The target is a PaaI family thioesterase from Eubacteriales: MKLVTEEDFRAYAKSNPFMEYNHISIVSVSPDHCVVKVELAPESKNRNGYAHGGLLYAMADCVAGIVSRTDGADYVTQSAHMNFLHNVQSGTLYAAAETVRRGHKLAIFHVTVTDEKGDLLIDGVVDMFRITP

The starting nanobody, numbered sequentially along its chain: QVQLQESGGGLVQAGGSLRLSCAASERFSRIFFMGWFRQAPGREREFLAQIQLIEGKKYYAESVKDRTTISRDNAKNTVYLEMNNLNADDTGIYFCAALGFVRRSTSEDYYYWGQGTQVTVSS

Co-folded model of the target and the binder:
Amino acid sequence: MKLVTEEDFRAYAKSNPFMEYNHISIVSVSPDHCVVKVELAPESKNRNGYAHGGLLYAMADCVAGIVSRTDGADYVTQSAHMNFLHNVQSGTLYAAAETVRRGHKLAIFHVTVTDEKGDLLIDGVVDMFRITP
Amino acid sequence: QVQLQESGGGLVQAGGSLRLSCAASERFSRIFFMGWFRQAPGREREFLAQIQLIEGKKYYAESVKDRTTISRDNAKNTVYLEMNNLNADDTGIYFCAALGFVRRSTSEDYYYWGQGTQVTVSS
């Protein structure tokens, strides 16, 4: 199914089992831009009470996946690099992605994860591979 | 690149009010915070208020919280600062600032600054 409107992307996200399981929801989406959020729950945290690094990674991957598809094509994650800079024990986290470059098969996105104060938890890059002609 | 344009500064009588505007070149969905700072001569830049644009949370410095309101107009990509009961200590340059969602980890402050607008409070 081709994703074109904001409504299409919200329906896509709501139908995504991994996003639903981790409570990852779209805040905004537009061409080459997307913000998702997670309200931290006890299940979101590591044994020290901080947001789980895997969840932070998942937020960054999901938001890049959504942004990549705003050109009408479909993608899979090829590679990613994340710097984990800061962590928190509570509150709402936001992940955002913006396009660095779209080639024919490879699209590169800059991703961040921030807390409610705007402090960076993740600064990273995700490479998405186009799987549709 | 976010560009910010402040307006509404000038001369104000003590006990009066100010209303400043800051128009952003980007849609609010791409901006995490917009806010206001001021700088009096010989003093450090002082935080006044900010608004988280995606969900509307507002934050105020304690020193001005009881007389200050930050608000927004999404259609105009504009944030407003209203401050009442002005006194001479409120004289200074008022700066609009914005923090984008996607930015590099080397920044610890607001990412973009306006040029500032002068507010002078006369007795």
């Amino acid at each position: 199914m081709k994703l074109v409107t904001e409504e299409d992307f919200r329906a896509y996200a709501k139908s995504n089992p991994f996003m639903e399981y981790n409570h990852i929801s779209i805040v905004s989406v537009s061409p080459d831009h997307c913000v998702v959020k997670v309200e931290l729950a006890p299940e979101s945290k590591n044994r020290n009470g901080y947001a789980h690094g895997g969840l932070l990674y998942a937020m960054a991957d999901c938001v890049a996946g959504i942004v990549s598809r705003t050109d009408g094509a479909d993608y899979v994650t090829q590679s990613a690099h994340m710097n984990f800079l800061h962590n928190v024990q509570s509150g709402t986290l936001y992940a955002a992605a913006e396009t660095v470059r779209r080639g024919h098969k490879l699209a590169i996105f800059h991703v961040t994860v921030t807390d409610e104060k705007g402090d960076l938890l993740i600064d990273g890059v995700v490479d998405m591979f186009r799987i549709t002609p | 690149q976010v560009q910010l344009q402040e307006s509404g500064g000038g001369l104000v009588q003590a006990g009066g009010s100010l209303r400043l505007s800051c128009a952003a070149s980007e849609r609010f969905s791409r901006i995490f915070f917009m806010g206001w700072f001021r700088q009096a001569p010989g003093r450090e830049r002082e935080f006044l208020a900010q608004i988280q644009l995606i969900e509307g949370k507002k934050y105020y410095a304690e020193s001005v919280k009881d007389r200050t309101t930050i608000s927004r107009d999404n259609a105009k990509n504009t944030v407003y600062l209203e401050m009442n009961n002005l006194n001479a200590d409120d004289t200074g340059i008022y700066f609009c600032a914005a923090l984008g969602f996607v930015r590099r980890s080397t920044s610890e402050d607001y990412y973009y600054w306006g040029q500032g607008t002068q507010v002078t409070v006369s007795s």

All structures and binding outcomes here are computed predictions, and none has been checked by experiment.

Trial 1 makes the replacements F32Y and R104K. With the starting design as the incumbent, the pair sharply lowers predicted affinity. The binder's Phe32 had rested on the target's Tyr94, Glu116 and Gly118, while Arg104 hydrogen-bonded to target His110 and formed a salt bridge with Asp123. The variant cannot be placed reliably, so neither replacement can be singled out.

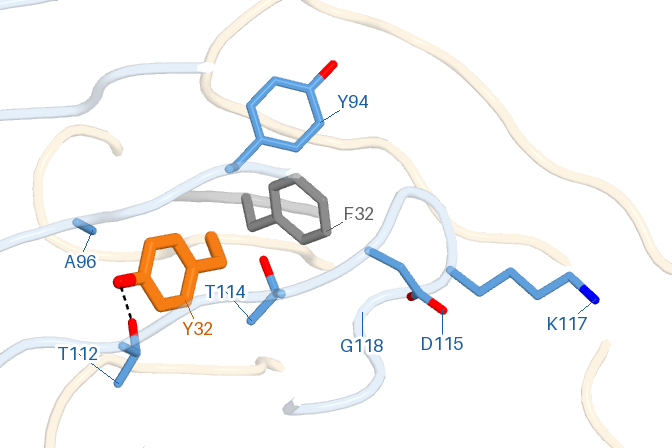
F32Y near target Tyr94 and Gly118, with the old side chain gray, the new one orange and target residues blue. The close-ups each come from a single predicted structure, whose polar contacts are dashed; some don't hold up in repeat predictions, and the text doesn't count them.

Trial 2 is Q52N, and the thing to know is that it weakens the modelled interaction. Gln52 in CDR2 hydrogen-bonds to the target's Tyr94. Asparagine, one methylene shorter, only grazes that residue and Glu116, and the binder's Glu55 also loses its packing on the ring. The amide probably needs glutamine's reach.

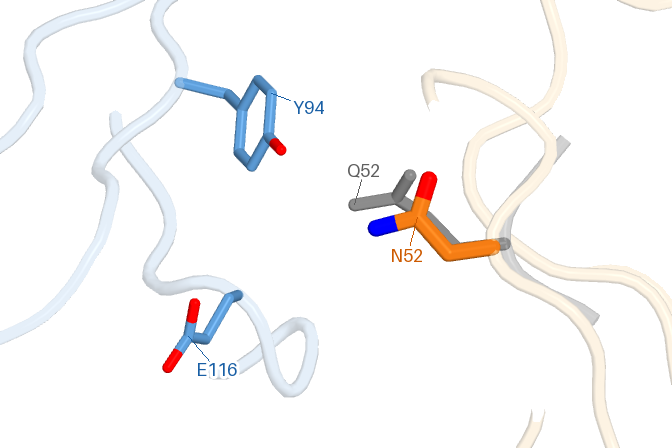
Q52N beside target Tyr94 and Glu116.

Trial 3 combines R27P and F32I. Against the incumbent, this variant is predicted to bind much more weakly. Arg27 has no lasting target contact, but proline could distort CDR1, and isoleucine removes the flat ring that lay against target Tyr94. With no dependable pose, both explanations remain guesses.

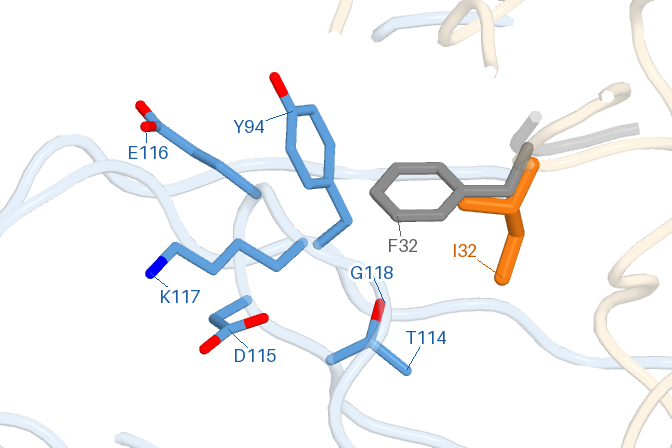
F32I near target Tyr94, Glu116 and Gly118.

Trial 4 applies F101L, which is predicted to be highly beneficial for binding. Phe101 in CDR3 touched the target's Val35, Tyr94 and Ala96. Leucine touches only Ala96 of these and keeps the backbone hydrogen bond to Thr112. The binder's Leu99 gains target Gly118, while CDR1 lets go of target His33 and Phe32 leaves Glu116. The contacts alone do not explain the gain, though a smaller aliphatic side chain may sit more comfortably on these strands. This variant becomes the incumbent.

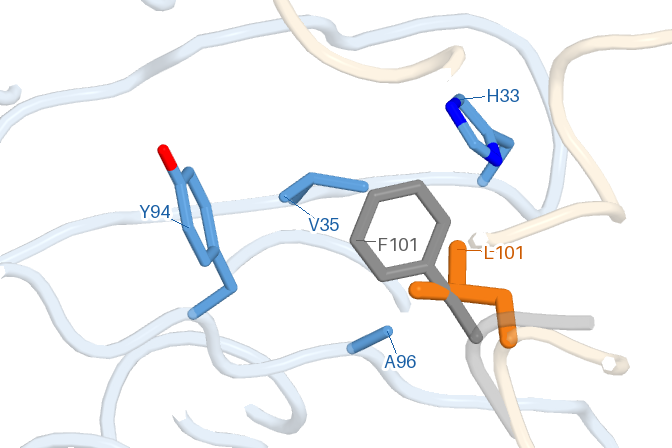
F101L among target Val35, Tyr94 and Ala96.

Trial 5 makes L101I, which keeps predicted affinity near the incumbent's. Isoleucine reproduces both the packing on target Ala96 and the backbone bond to Thr112, suggesting that size and hydrophobicity matter more here than branching. Leucine stays.

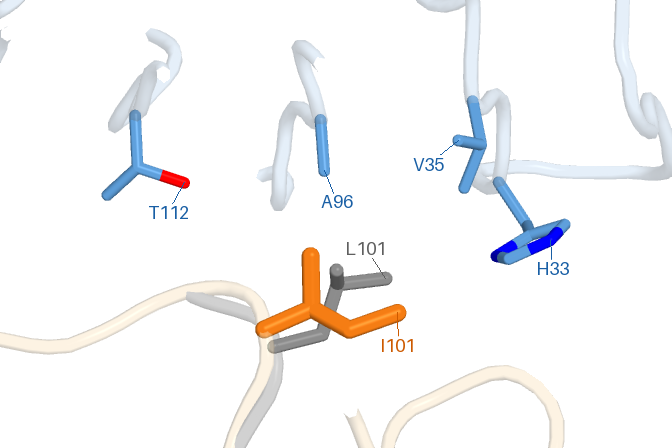
L101I beside target Ala96 and Thr112.

Trial 6 pairs S107G with Y110P, and together they strengthen the modelled interaction. Neither CDR3 position holds a steady target contact before or after, and the binder's Ser105 actually loses its packing on target Leu85 and Asp123 and one hydrogen bond to the latter. The contacts offer no explanation, but glycine and proline might favor a suitable loop shape. Both are carried forward.

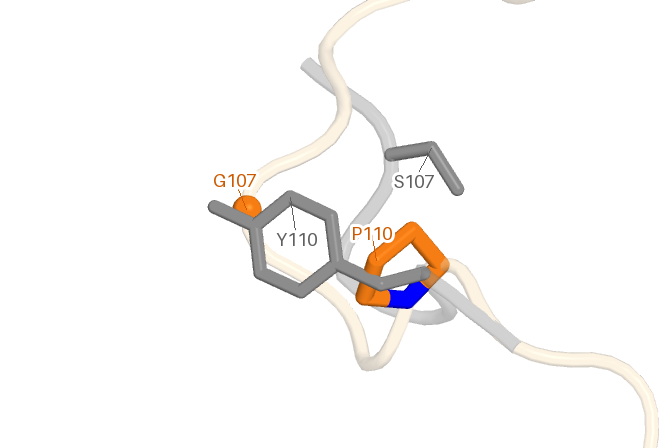
S107G and Y110P, with the old binder laid onto the new pose and no target residue near enough to draw.

Trial 7 sets E55Y with R103K against the incumbent, and the variant is expected to bind far more weakly. Glu55 formed a salt bridge with target Lys37 and hydrogen-bonded to Tyr94. Arg103 bonded to target His110 and the Gly118 backbone while lying on Leu120. Tyrosine lacks the charge and lysine the broad guanidinium group, but the pose is too uncertain to show which matters.

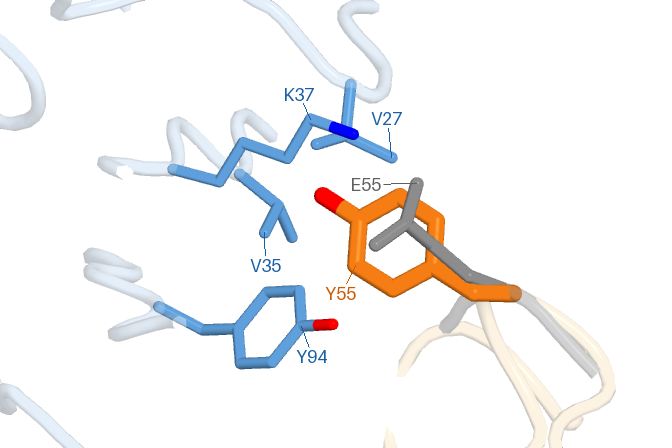
E55Y near target Lys37 and Tyr94, with the variant laid onto the earlier design's pose.

Trial 8 applies F32Y and R103L, predicted to be strongly detrimental. The binder shifts, and neither new residue keeps a steady contact. Phe32's packing on target Tyr94, Thr114 and Gly118 disappears, along with all of Arg103's interactions, and the binder's Ile54 leaves target Val27 and Val35. Leucine has no side-chain hydrogen-bond donor and tyrosine's hydroxyl may be hard to accommodate, so either could be responsible.

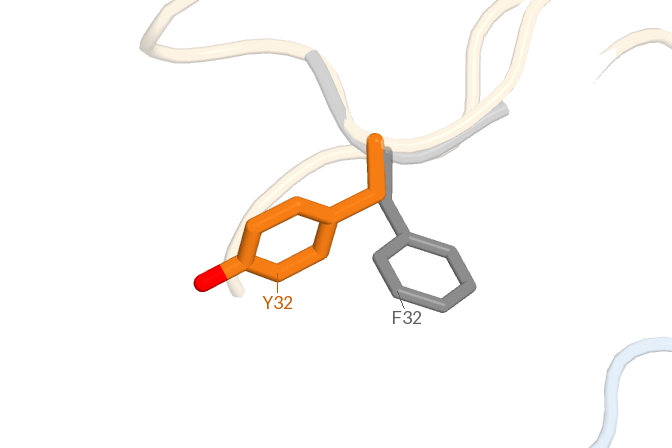
F32Y, with the old binder laid onto the new pose and no target residue near enough to draw.

Trial 9 makes Q52T and V102M, which lower predicted affinity far below the incumbent's. Methionine keeps Val102's contacts with target Ala96, Ala97, Glu98 and His110 and adds Val111. Threonine loses the bond to target Tyr94, and the binder's Phe33 leaves target Lys117 and Gly118. A short residue at 52 is a plausible cause, as in trial 2, though methionine may contribute.

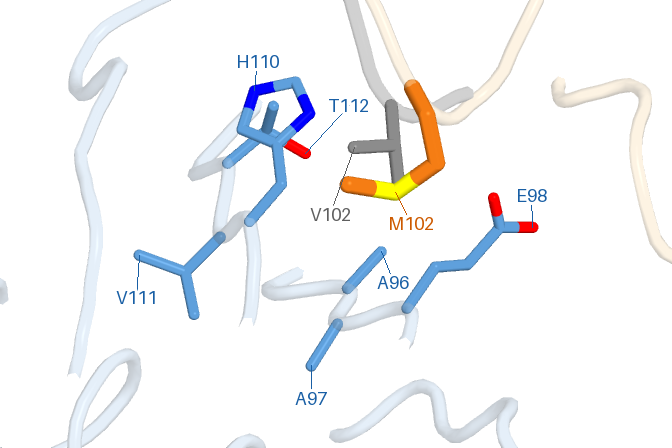
V102M against target Ala96, Glu98, His110 and Val111.

Trial 10 is S29D, which leaves the modelled interaction essentially alone. Serine and aspartate both rest against the target's His33, and the added charge finds no new bonding partner. Ser29 is retained.

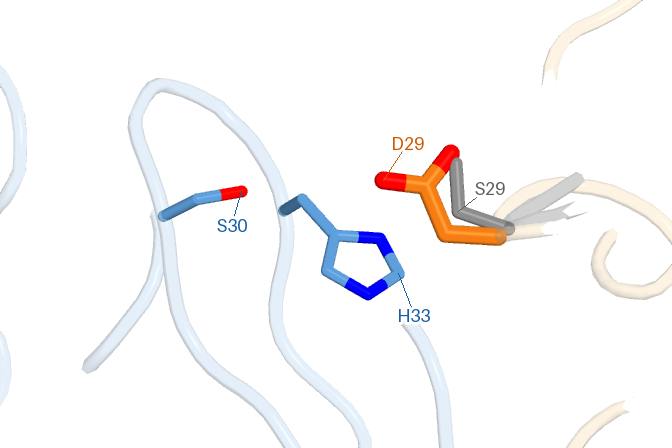
S29D near target Ser30 and His33.

Trial 11 combines F32D and I54V. Compared with the incumbent, the variant binds much more weakly in the prediction. The pose moves: Asp32 hydrogen-bonds to target His33 instead of covering Tyr94, and Val54 touches target Ser28 instead of Ile54's Val27, Val35 and Tyr94. The binder's Gln52 loses its bond too. Removing hydrophobic surface at both positions probably loosens the grip around the target's tyrosine.

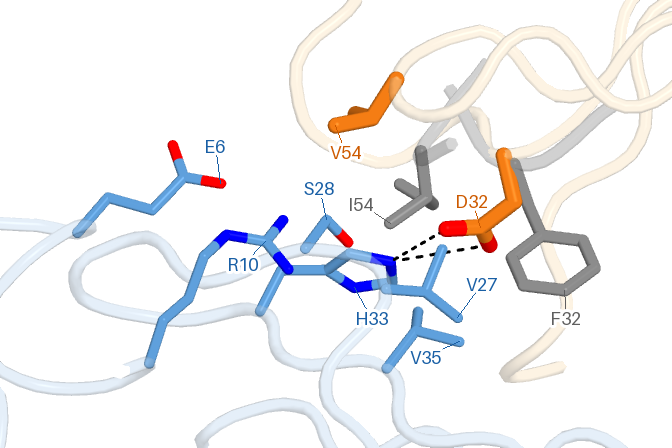
F32D and I54V near target Val27, Ser28 and His33, with the old binder laid onto the new pose.

Trial 12 applies E55D and V102H, predicted to be very detrimental. Aspartate still hydrogen-bonds to target Tyr94 but loses the Lys37 salt bridge, presumably for lack of reach. His102 gains a bond to target His33 but gives up valine's contact with His110. The binder's Phe33 and Ile54 also lose packing, and the cost cannot be divided between the replacements.

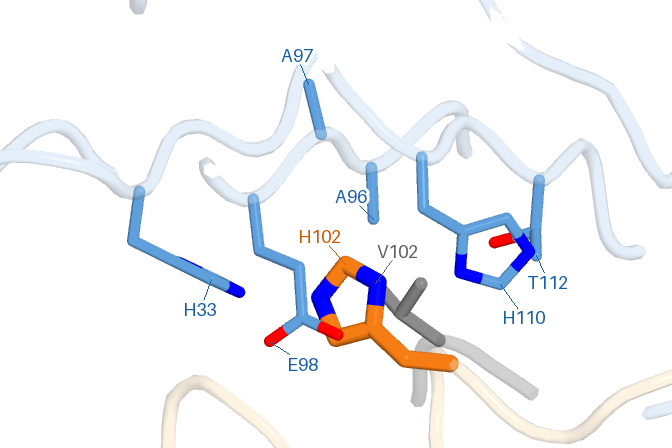
V102H among target His33, Ala96, Glu98 and His110.

Trial 13 makes R30K and F32Q, which lower predicted affinity relative to the incumbent. Position 30 barely reaches the target with either residue. Gln32 trades the ring's packing for hydrogen bonds to target Thr114 and the Asp115 backbone. These polar contacts seem an incomplete substitute, although position 32 is never changed alone.

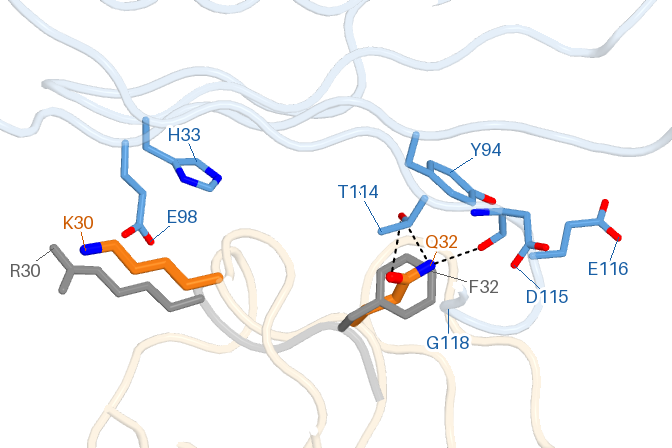
F32Q and R30K near target His33, Glu98, Thr114 and Asp115.

Trial 14 pairs Q52L with I54W, greatly weakening the modelled interaction. Leu52 touches target Tyr94 but cannot hydrogen-bond to it. Trp54 spreads across target His33, Val35, Tyr94 and Ala96, leaving Val27. The pose shifts, and the binder's Phe33 and Leu99 both lose target Gly118. The bulky indole may displace the binder, adding to the cost of the missing bond.

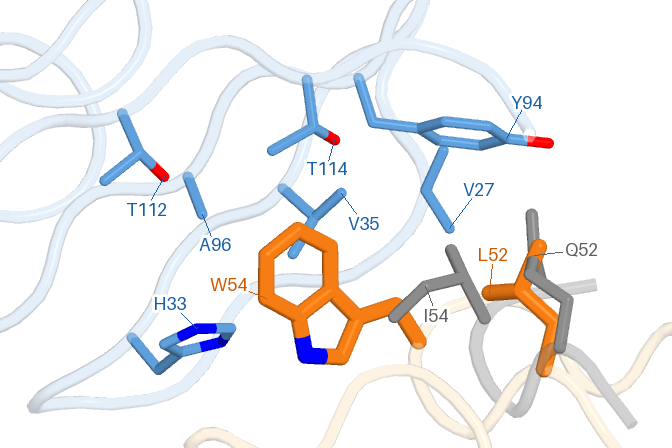
I54W and Q52L near target Val35, Tyr94 and Ala96.

Trial 15 sets F28L with G100R against the incumbent, and the variant is predicted to bind more tightly. Position 28 has no steady target contact either way. Arg100 forms a salt bridge with target Glu98 where glycine offered nothing, and the binder's Arg30 gains a hydrogen bond to the backbone of target Asp32. The charge pair is the likeliest reason, though it is not isolated. Both replacements join the incumbent.

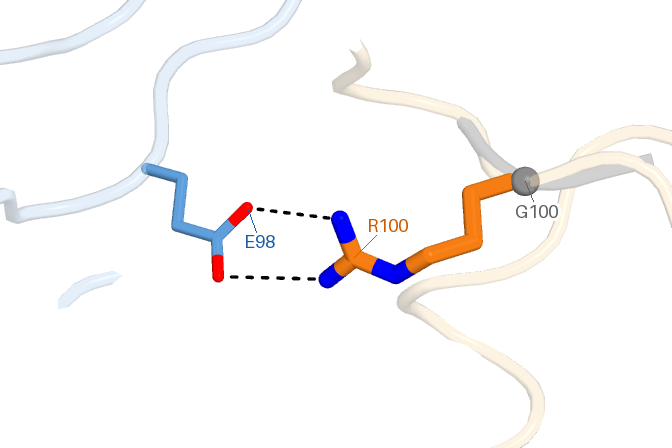
G100R beside target Glu98.

Trial 16 applies E55G and Y59E, predicted to be severely detrimental, with no trustworthy pose. Glycine removes the side chain that engaged target Lys37 and Tyr94. Tyr59 only brushed target Glu116, but a glutamate there could repel it.

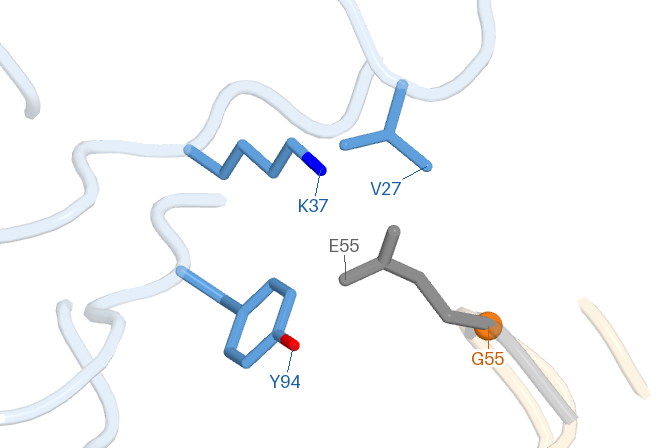
E55G near target Lys37 and Tyr94, with the variant laid onto the earlier design's pose.

Trial 17 makes R100G and R103P, dropping predicted affinity far below the incumbent's. The salt bridge to target Glu98 goes, and Pro103 keeps the Leu120 contact but loses both hydrogen bonds. The binder's Arg104 and Ser105 also release target His110 and Asp123, suggesting that this stretch of CDR3 is disturbed. The incumbent stands.

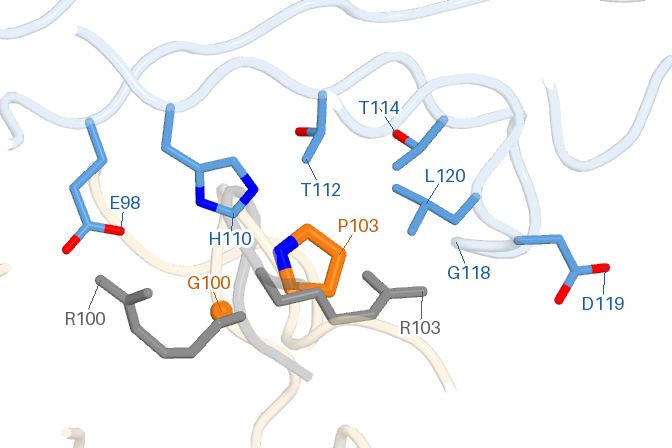
R103P and R100G near target Glu98, His110, Gly118 and Leu120.

The best design comes from trial 15 and carries F28L, G100R, F101L, S107G and Y110P. It has a confidently modelled interface and is predicted to bind far better than the start.

Its sequence: QVQLQESGGGLVQAGGSLRLSCAASERLSRIFFMGWFRQAPGREREFLAQIQLIEGKKYYAESVKDRTTISRDNAKNTVYLEMNNLNADDTGIYFCAALRLVRRSTGEDPYYWGQGTQVTVSS

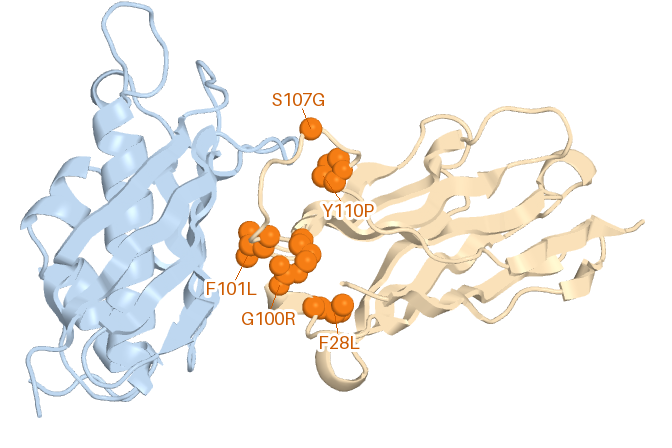
The final complex, target pale blue and binder pale orange, with side chains that differ from the start as orange spheres.

The predictions favor a binder that surrounds the target's Tyr94 with a phenyl ring at 32, a long amide at 52, a medium hydrophobic residue at 54, and a glutamate at 55 that also reaches target Lys37. In CDR3 they favor arginine at 100 facing target Glu98, leucine or isoleucine at 101 over Ala96, a compact valine at 102, and arginine at 103 reaching the Gly118 backbone. Glycine at 107 with proline at 110 appears to help indirectly.

They disfavor phenylalanine at 101 and shortening Gln52, both tested alone. Replacing Phe32, Ile54, Glu55, Val102 or Arg103 also looks risky, although that evidence comes entirely from paired replacements.